The target was a bacterial acylneuraminate cytidylyltransferase, an enzyme that activates sialic acid. Its site combined hydrophobic strands with flanking helices and charged loops, and was approached with a 73-residue minibinder.

Target sequence: MGSNRLPGKVLKSIGDRPLLAHVLDRLKKLYHPATVVVATSTEPADDQIEKFCKERGETCFRGSELNVLDRYYRAAVQYGMDPVVRLTADNPFVDVNELDRLLVLRTQAGAEYAHSFPSLPVGVGAEVFTFRALETSHREGHESHHLEHVNEFIQENPQRFPTSVLEVSPNKNRPEVRLTVDTLEDYRRACFVAENATFPVSTQEAIRLCSQFA

Starting binder: MKDYASMSIRELAEEYARLWEEYKGQPPGIIIDDDGESAGSSRRAGREGKRQSAEAGDAFVEVRDLLIERLAQ

Predicted complex (target, then binder):
């Protein structure tokens, strides 16, 4: 299970909708046509995530709790995904404009892996890898951290997987700002941001609101 | 660098189609997992990649946003 999973967390609300809904609803603004799948475990605690997806008409895939790499690989095979974007539901403020730019960068650069993590606030960026990178990881990644963290075999082998890192405009380049939801303080900050903006809040406005929360 | 703000809706649509055709790639699959943040990934990833401006991505988003704005009026 990404070892620190709290299944009910992603269904907890900020503003007028659950964390998972924030991500799903933001993705409706993505310009690249995409197959979107919520991937969760087969454990009974995650039945509520599948139920949530069904009630919204969203696709849900269920796989191994502990082998996250296998869950990703099997979802990508079942839905014919190449490339694969990884998002997590504890990141309700993901920037889909920057995700569109990231996807263009990967194609432009011919990269096997691309991400925006060092350029954007925590929880705002994304990553994309080719199916070949995922399949190679699934075949060759044998360490426990490779199984648990889908991207670590790729990140550890940059000579095998040409990698691009998206640069963003200075007004979004605030990697010290925290917009992910893990702790109670994170949750309170996310509530403040969601309650003081019209959905979907822009990254620039979310950064501004974070400065007011403290 | 083109001045998209001065383009007509038709010119923006043509430029959009050109950028899309050049850079479209395969439609992505998006997997949203409920496993939580990957703080280690973020730090590790920051050390390993070539930092690049995405001029085509900038143009693509700018042209799209202008089209949406003008068509919504």
């Amino acid at each position: 299970m990404g070892s620190n999973r709290l299944p009910g967390k992603v269904l907890k609300s900020i503003g007028d909708r659950p964390l998972l809904a924030h991500v799903l609803d933001r993705l409706k603004k993505l310009y690249h046509p995409a197959t979107v799948v919520v991937a969760t475990s087969t454990e009974p605690a995650d039945d509520q995530i599948e139920k949530f997806c069904k009630e919204r008409g969203e696709t849900c895939f269920r796989g191994s709790e502990l082998n996250v790499l296998d869950r990703y690989y099997r979802a990508a095979v079942q839905y014919g995904m190449d490339p694969v974007v990884r998002l997590t539901a504890d990141n309700p403020f993901v920037d889909v404009n920057e995700l569109d730019r990231l996807l263009v960068l990967r194609t432009q650069a011919g990269a096997e892996y691309a991400h925006s993590f060092p350029s954007l606030p925590v929880g705002v960026g994304a990553e994309v890898f080719t199916f070949r990178a995922l399949e190679t990881s699934h075949r060759e990644g044998h360490e426990s951290h490779h199984l648990e963290h889908v991207n670590e075999f790729i990140q550890e082998n940059p000579q095998r997987f040409p990698t691009s890192v998206l640069e963003v405009s200075p007004n979004k380049n605030r990697p010290e700002v925290r917009l992910t939801v893990d702790t109670l303080e994170d949750y309170r900050r996310a509530c403040f941001v969601a309650e003081n903006a019209t959905f979907p809040v822009s990254t620039q406005e979310a950064i501004r609101l974070c400065s007011q929360f403290a | 660098m083109k001045d998209y703000a001065s383009m007509s809706i038709r010119e923006l649509a043509e430029e959009y189609a050109r950028l899309w055709e050049e850079y479209k790639g395969q439609p992505p699959g998006i997997i949203i997992d409920d496993d939580g943040e990957s703080a280690g990934s973020s730090r590790r990833a920051g050390r390993e990649g070539k930092r690049q401006s995405a001029e085509a991505g900038d143009a693509f988003v700018e042209v799209r946003d202008l089209l949406i704005e003008r068509l919504a009026q």

The binder's first strand, residues 28–33, paired with target strands on both sides, while its second strand lay along target residues 163–167. All structures and binding changes here came from computational modelling, not measurement.

The first step, p.Pro27Glu with p.Gly57Phe, was predicted to enhance affinity over the starting design. In the binder's third helix, Gly57 had scarcely reached the target, whereas Phe57 lay against target Asp100, Arg101 and Val104, plausibly covering exposed surface. Loop residue Glu27 kept proline's contact with target Pro33. Both changes were carried forward in the new incumbent, the best design so far.

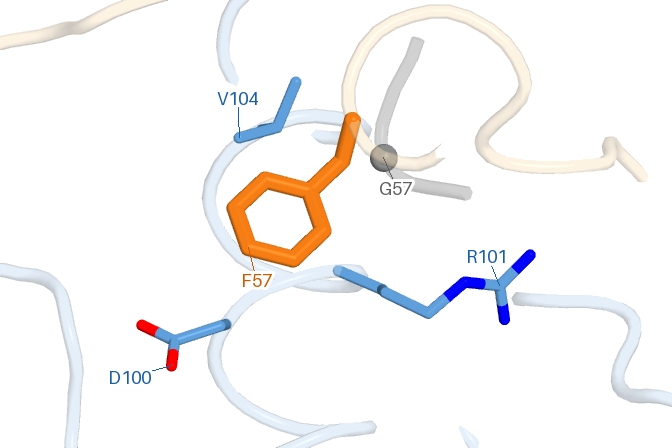
The p.Gly57Phe change beside target Asp100, Arg101 and Val104, with the old side chain gray, the new orange and target residues blue. Dashes in these pictures mark polar contacts in a single prediction; the text goes by what most predictions agree on, which may be fewer bonds.

Swapping in p.Glu22Asn, p.Ile30Met and p.Glu48Pro was expected to leave a weaker binder than the incumbent. Met30 kept the strand pairing but traded target Leu87 for Leu30 and Leu99, and its flexible chain may have fitted less snugly. Asn22, in the first helix, lost a backbone hydrogen bond to target Gln108, and loop residue Pro48 left target Pro158.

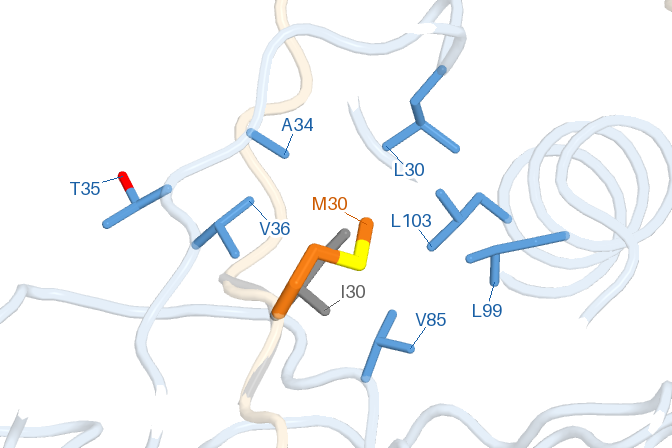
The p.Ile30Met change among target Leu30, Val36, Val85 and Leu99.

In the variant with p.Glu27Gly, p.Ser41Asp and p.Gln52Ile, the modelled interaction was weakened. The binder shifted, and Ile52 met target Gln78, abandoning glutamine's hydrogen bond to target Ser164 and the second strand's pairing at that position. Asp41, in the second helix, lost serine's hydrogen bond to target Glu152, possibly through charge repulsion. Gly27 exchanged target Pro33 for a backbone bond with Asp82.

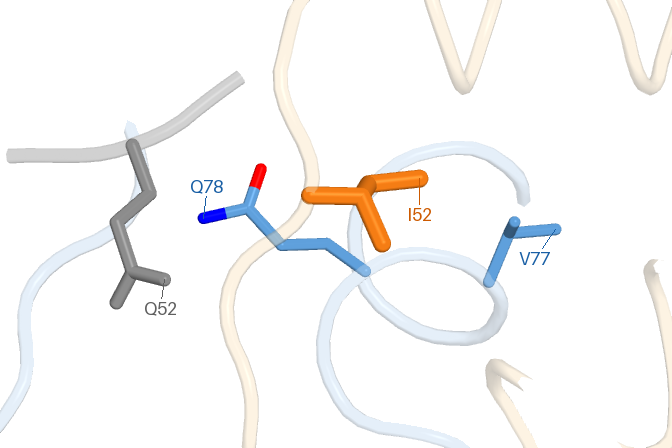
The p.Gln52Ile change near target Val77 and Gln78, with the old binder laid onto the new pose.

For this binder, p.Pro28Leu with p.Ser41Phe was computed to hinder binding. Leu28 kept target Pro83 and Leu103 but exchanged His32 for Ala34. Phe41, lacking a hydroxyl, gave up the bond to target Glu152 and rested against His115 and Gln155. The added hydrophobic bulk apparently did not repay the losses.

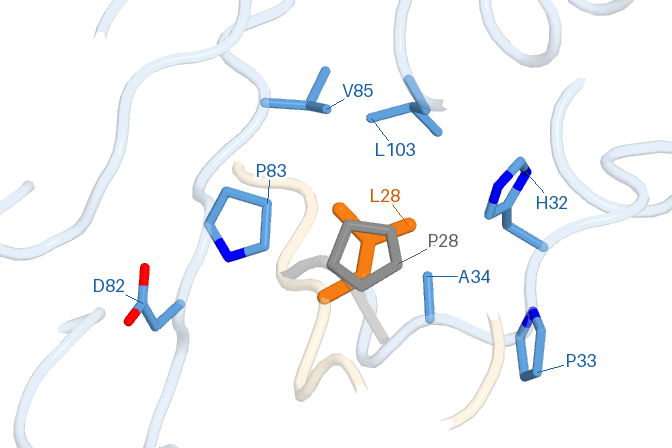
The p.Pro28Leu change among target His32, Ala34, Pro83 and Leu103.

The combination of p.Gly25Asp, p.Glu27Gln and p.Asp58Gln, compared with the incumbent, was predicted to reduce affinity. Gln27 still touched target Pro33, while Asp25, in the first helix, found no steady partner. Neutral Gln58 could not keep the third helix's salt bridge to target Arg101, a plausible cost.

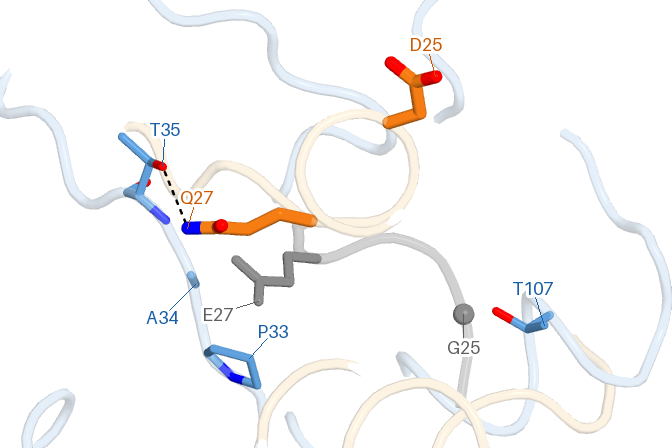
The p.Glu27Gln and p.Gly25Asp changes near target Pro33, Thr35 and Thr107.

Introducing p.Tyr23Thr, p.Gly49Glu and p.Asp58Asn was expected to yield a weaker binder. No reliable pose emerged, so only the old contacts offered clues. Tyr23 had stretched from the first helix to target Val104 and Gln108, a long reach for threonine, and Asn58 again removed the charge facing target Arg101. Loop residue Gly49 had made little contact.

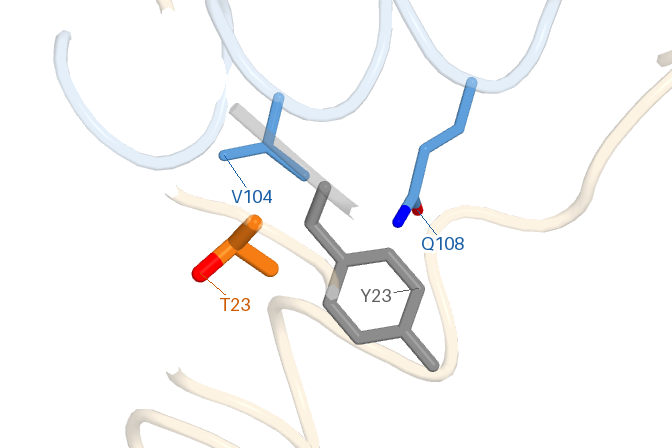
The p.Tyr23Thr change beside target Val104 and Gln108.

With p.Tyr23Leu, p.Glu27Ile and p.Pro28Tyr, the computed interaction was weakened. Leu23 held target Val104 but lost Gln108, and Ile27 left target Pro33. Tyr28 merely reproduced proline's contacts with target His32, Pro83 and Leu103, its hydroxyl finding no partner in this variant.

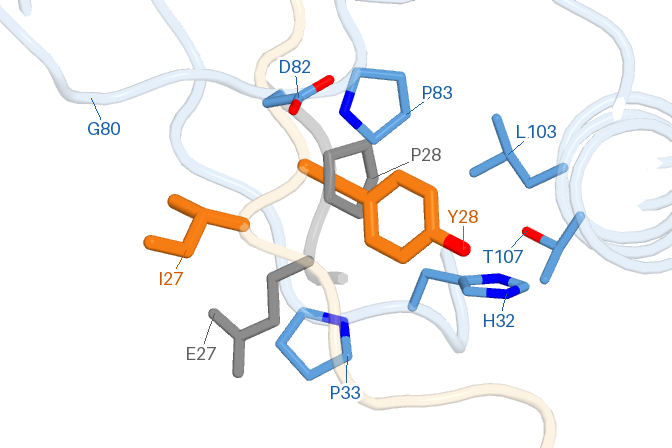
The p.Pro28Tyr and p.Glu27Ile changes near target His32, Pro33, Pro83 and Leu103.

Together, p.Ile31Leu, p.Arg51Tyr and p.Phe57Pro were predicted to hinder binding severely. The complex could not be modelled with confidence. Ile31 had nestled against target Tyr72, Met81 and Val84, and leucine favors strands less. Arg51, in the second strand, had touched target Pro118, Val165 and Glu167. Pro57 removed the aromatic ring and may have disturbed its helix.

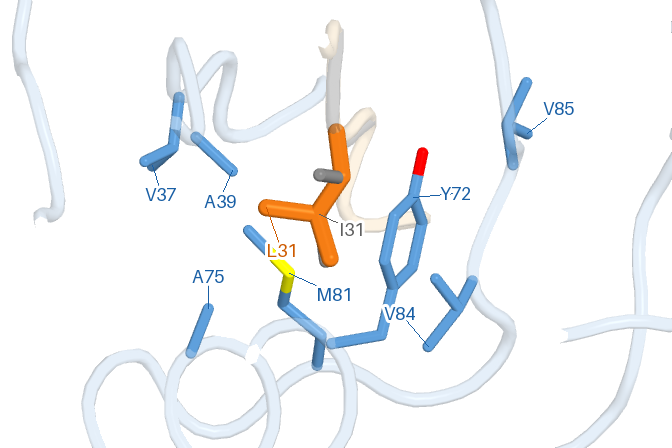
The p.Ile31Leu change among target Tyr72, Met81 and Val84.

The changes p.Lys24His, p.Glu37Ser and p.Arg64Tyr were predicted to reduce affinity, and the pose was again uncertain. Helical residues Lys24 and Arg64 had only grazed the target, while loop residue Glu37 had bonded to target Asp90 through its backbone. These sparse contacts did not explain the result.

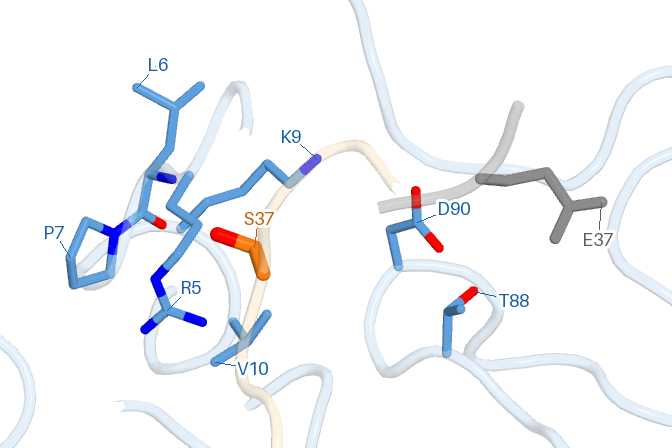
The p.Glu37Ser change near target Arg5 and Asp90, with the variant laid onto the earlier design's pose.

Swapping in p.Ser41Asp, p.Arg51Ile and p.Phe57His gave a weaker binder in the model. Asp41 again lacked the bond to target Glu152, and Ile51 kept only target Val165. The smaller, more polar His57 retained target Arg101 and Val104 but lost Asp100. Each position thus covered less of its former site.

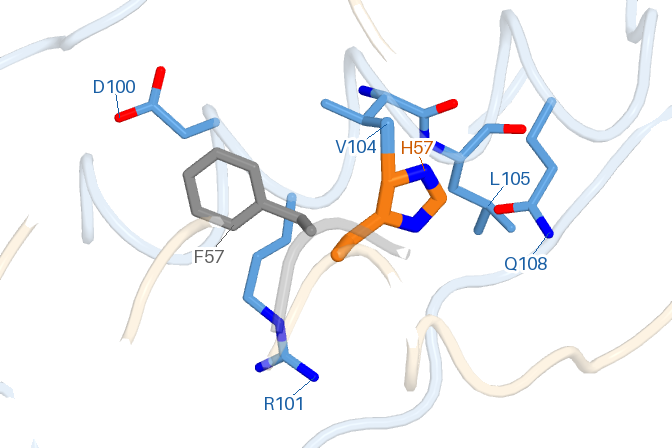
The p.Phe57His change beside target Asp100, Arg101 and Val104.

In the variant with p.Gln26Trp, p.Gly29Phe and p.Phe60Tyr, the predicted interaction was greatly weakened. No dependable pose was found. Gly29 had paired its backbone with target Pro83 and Val85, where a ring may not have had room. Loop residue Gln26 had only brushed the target, and Phe60, in the third helix, had leaned on target Tyr31.

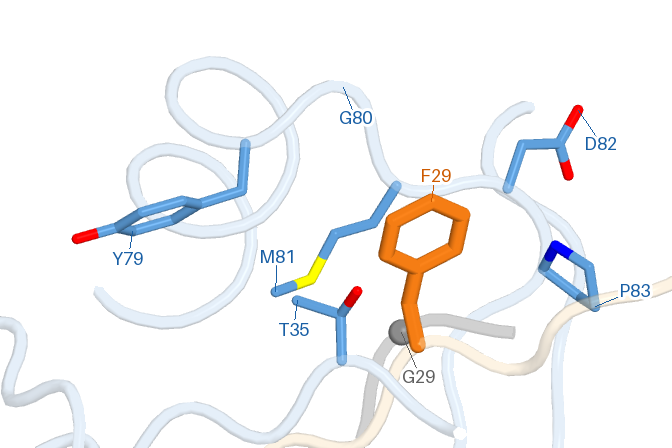
The p.Gly29Phe change near target Thr35, Met81 and Pro83.

For this binder, p.Lys24Leu, p.Glu27Asn and p.Asp34Glu were computed to help binding greatly. Lysine had hardly engaged the target, but Leu24 settled against target His32 and Val104, plausibly burying its nonpolar side chain. Neighboring Tyr23 gained contacts with target His32 and Thr107. Loop residue Glu34 preserved the salt bridge to target Arg5 and the hydrogen bond to Thr40, while Asn27 made little contact. This variant became the incumbent.

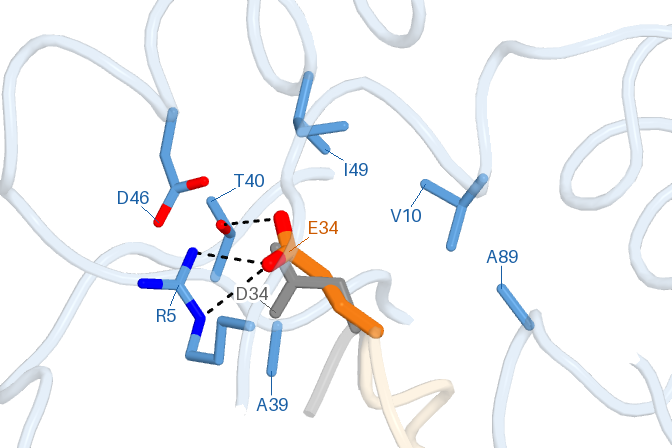
The p.Asp34Glu change among target Arg5, Val10, Thr40 and Ile49.

Against that incumbent, p.Ile31Pro, p.Asp33Glu and p.Ala39Met were predicted to reduce affinity sharply. Proline lacks an amide hydrogen, and Pro31 lost the backbone pairing with target Val85 and Leu87, the likeliest cost. Glu33 kept its pairing and switched its salt bridge from target Arg71 to Arg86. Loop residue Met39 newly reached target Val122 and Thr180.

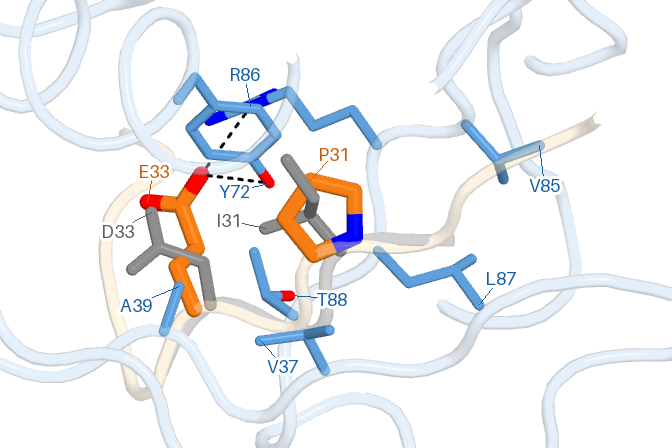
The p.Ile31Pro and p.Asp33Glu changes near target Tyr72, Val85, Arg86 and Leu87.

Introducing p.Glu34Asp, p.Ala39Val and p.Ala54His was expected to leave a weaker binder. Asp34 still engaged target Arg5 and Thr40, and Val39 found no steady partner. Loop residue His54 traded target Arg101 for Val104, Leu105 and Gln108. Binder Tyr23 lost target Thr107, but with gains elsewhere, the contacts gave no clear explanation.

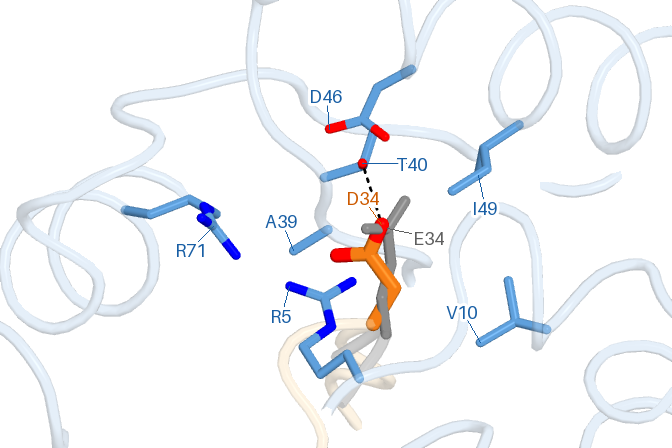
The p.Glu34Asp change among target Arg5, Val10, Thr40 and Asp46.

With p.Asn27Glu, p.Pro28Tyr and p.Arg51Lys, the modelled interaction was strengthened. This time Tyr28 reached target Val85, Arg106 and Val128, and hydrogen-bonded to Arg106, Thr107 and the Leu103 backbone. Its earlier appearance, among different neighbors, had shown none of this, suggesting that its value depended on context. Glu27 regained target Pro33 and bonded to Thr35, while Lys51 kept arginine's contacts. All three changes were retained.

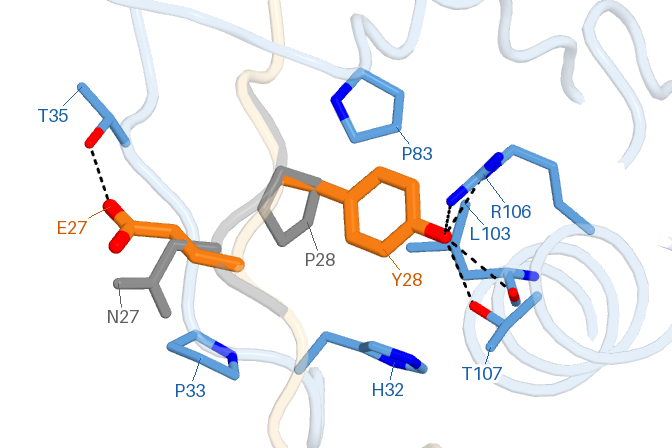
The p.Pro28Tyr and p.Asn27Glu changes among target Pro33, Thr35, Arg106 and Thr107.

That variant was the best overall, with a confidently modelled interface and far better predicted binding than the start. It carried p.Lys24Leu, p.Pro27Glu, p.Pro28Tyr, p.Asp34Glu, p.Arg51Lys and p.Gly57Phe.

Final binder: MKDYASMSIRELAEEYARLWEEYLGQEYGIIIDEDGESAGSSRRAGREGKKQSAEAFDAFVEVRDLLIERLAQ

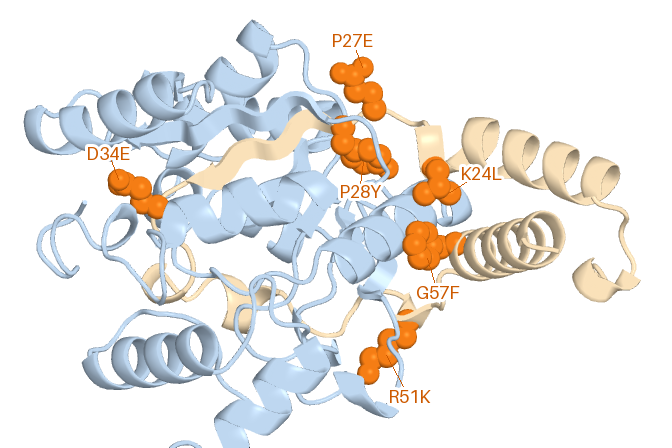
The final complex, with the target pale blue, the binder pale orange and side chains differing from the start as orange spheres.

Because changes came in groups, preferences at single positions remained inferences. The predictions favored an intact central strand, with tiny Gly29 followed by branched, hydrophobic Ile30, Ile31 and Ile32 against the target's core. They favored Tyr28 at its entrance, supplying both a ring and a hydroxyl, beside Glu27. At its exit, acidic residues 33 and 34 suited target Arg86 and Arg5.

Around the target helix bearing Arg101 and Val104, the predictions favored aromatic Tyr23 and Phe57, nonpolar Leu24 and negatively charged Asp58. Along the second strand, they favored a long basic side chain at binder position 51 and hydrogen-bonding Gln52. The changes to avoid, on this modelled evidence, were proline at binder positions 31 or 57, bulk at 29, loss of the ring at 23, loss of charge at 58, and replacement of Ser41 with an acidic or bulky residue.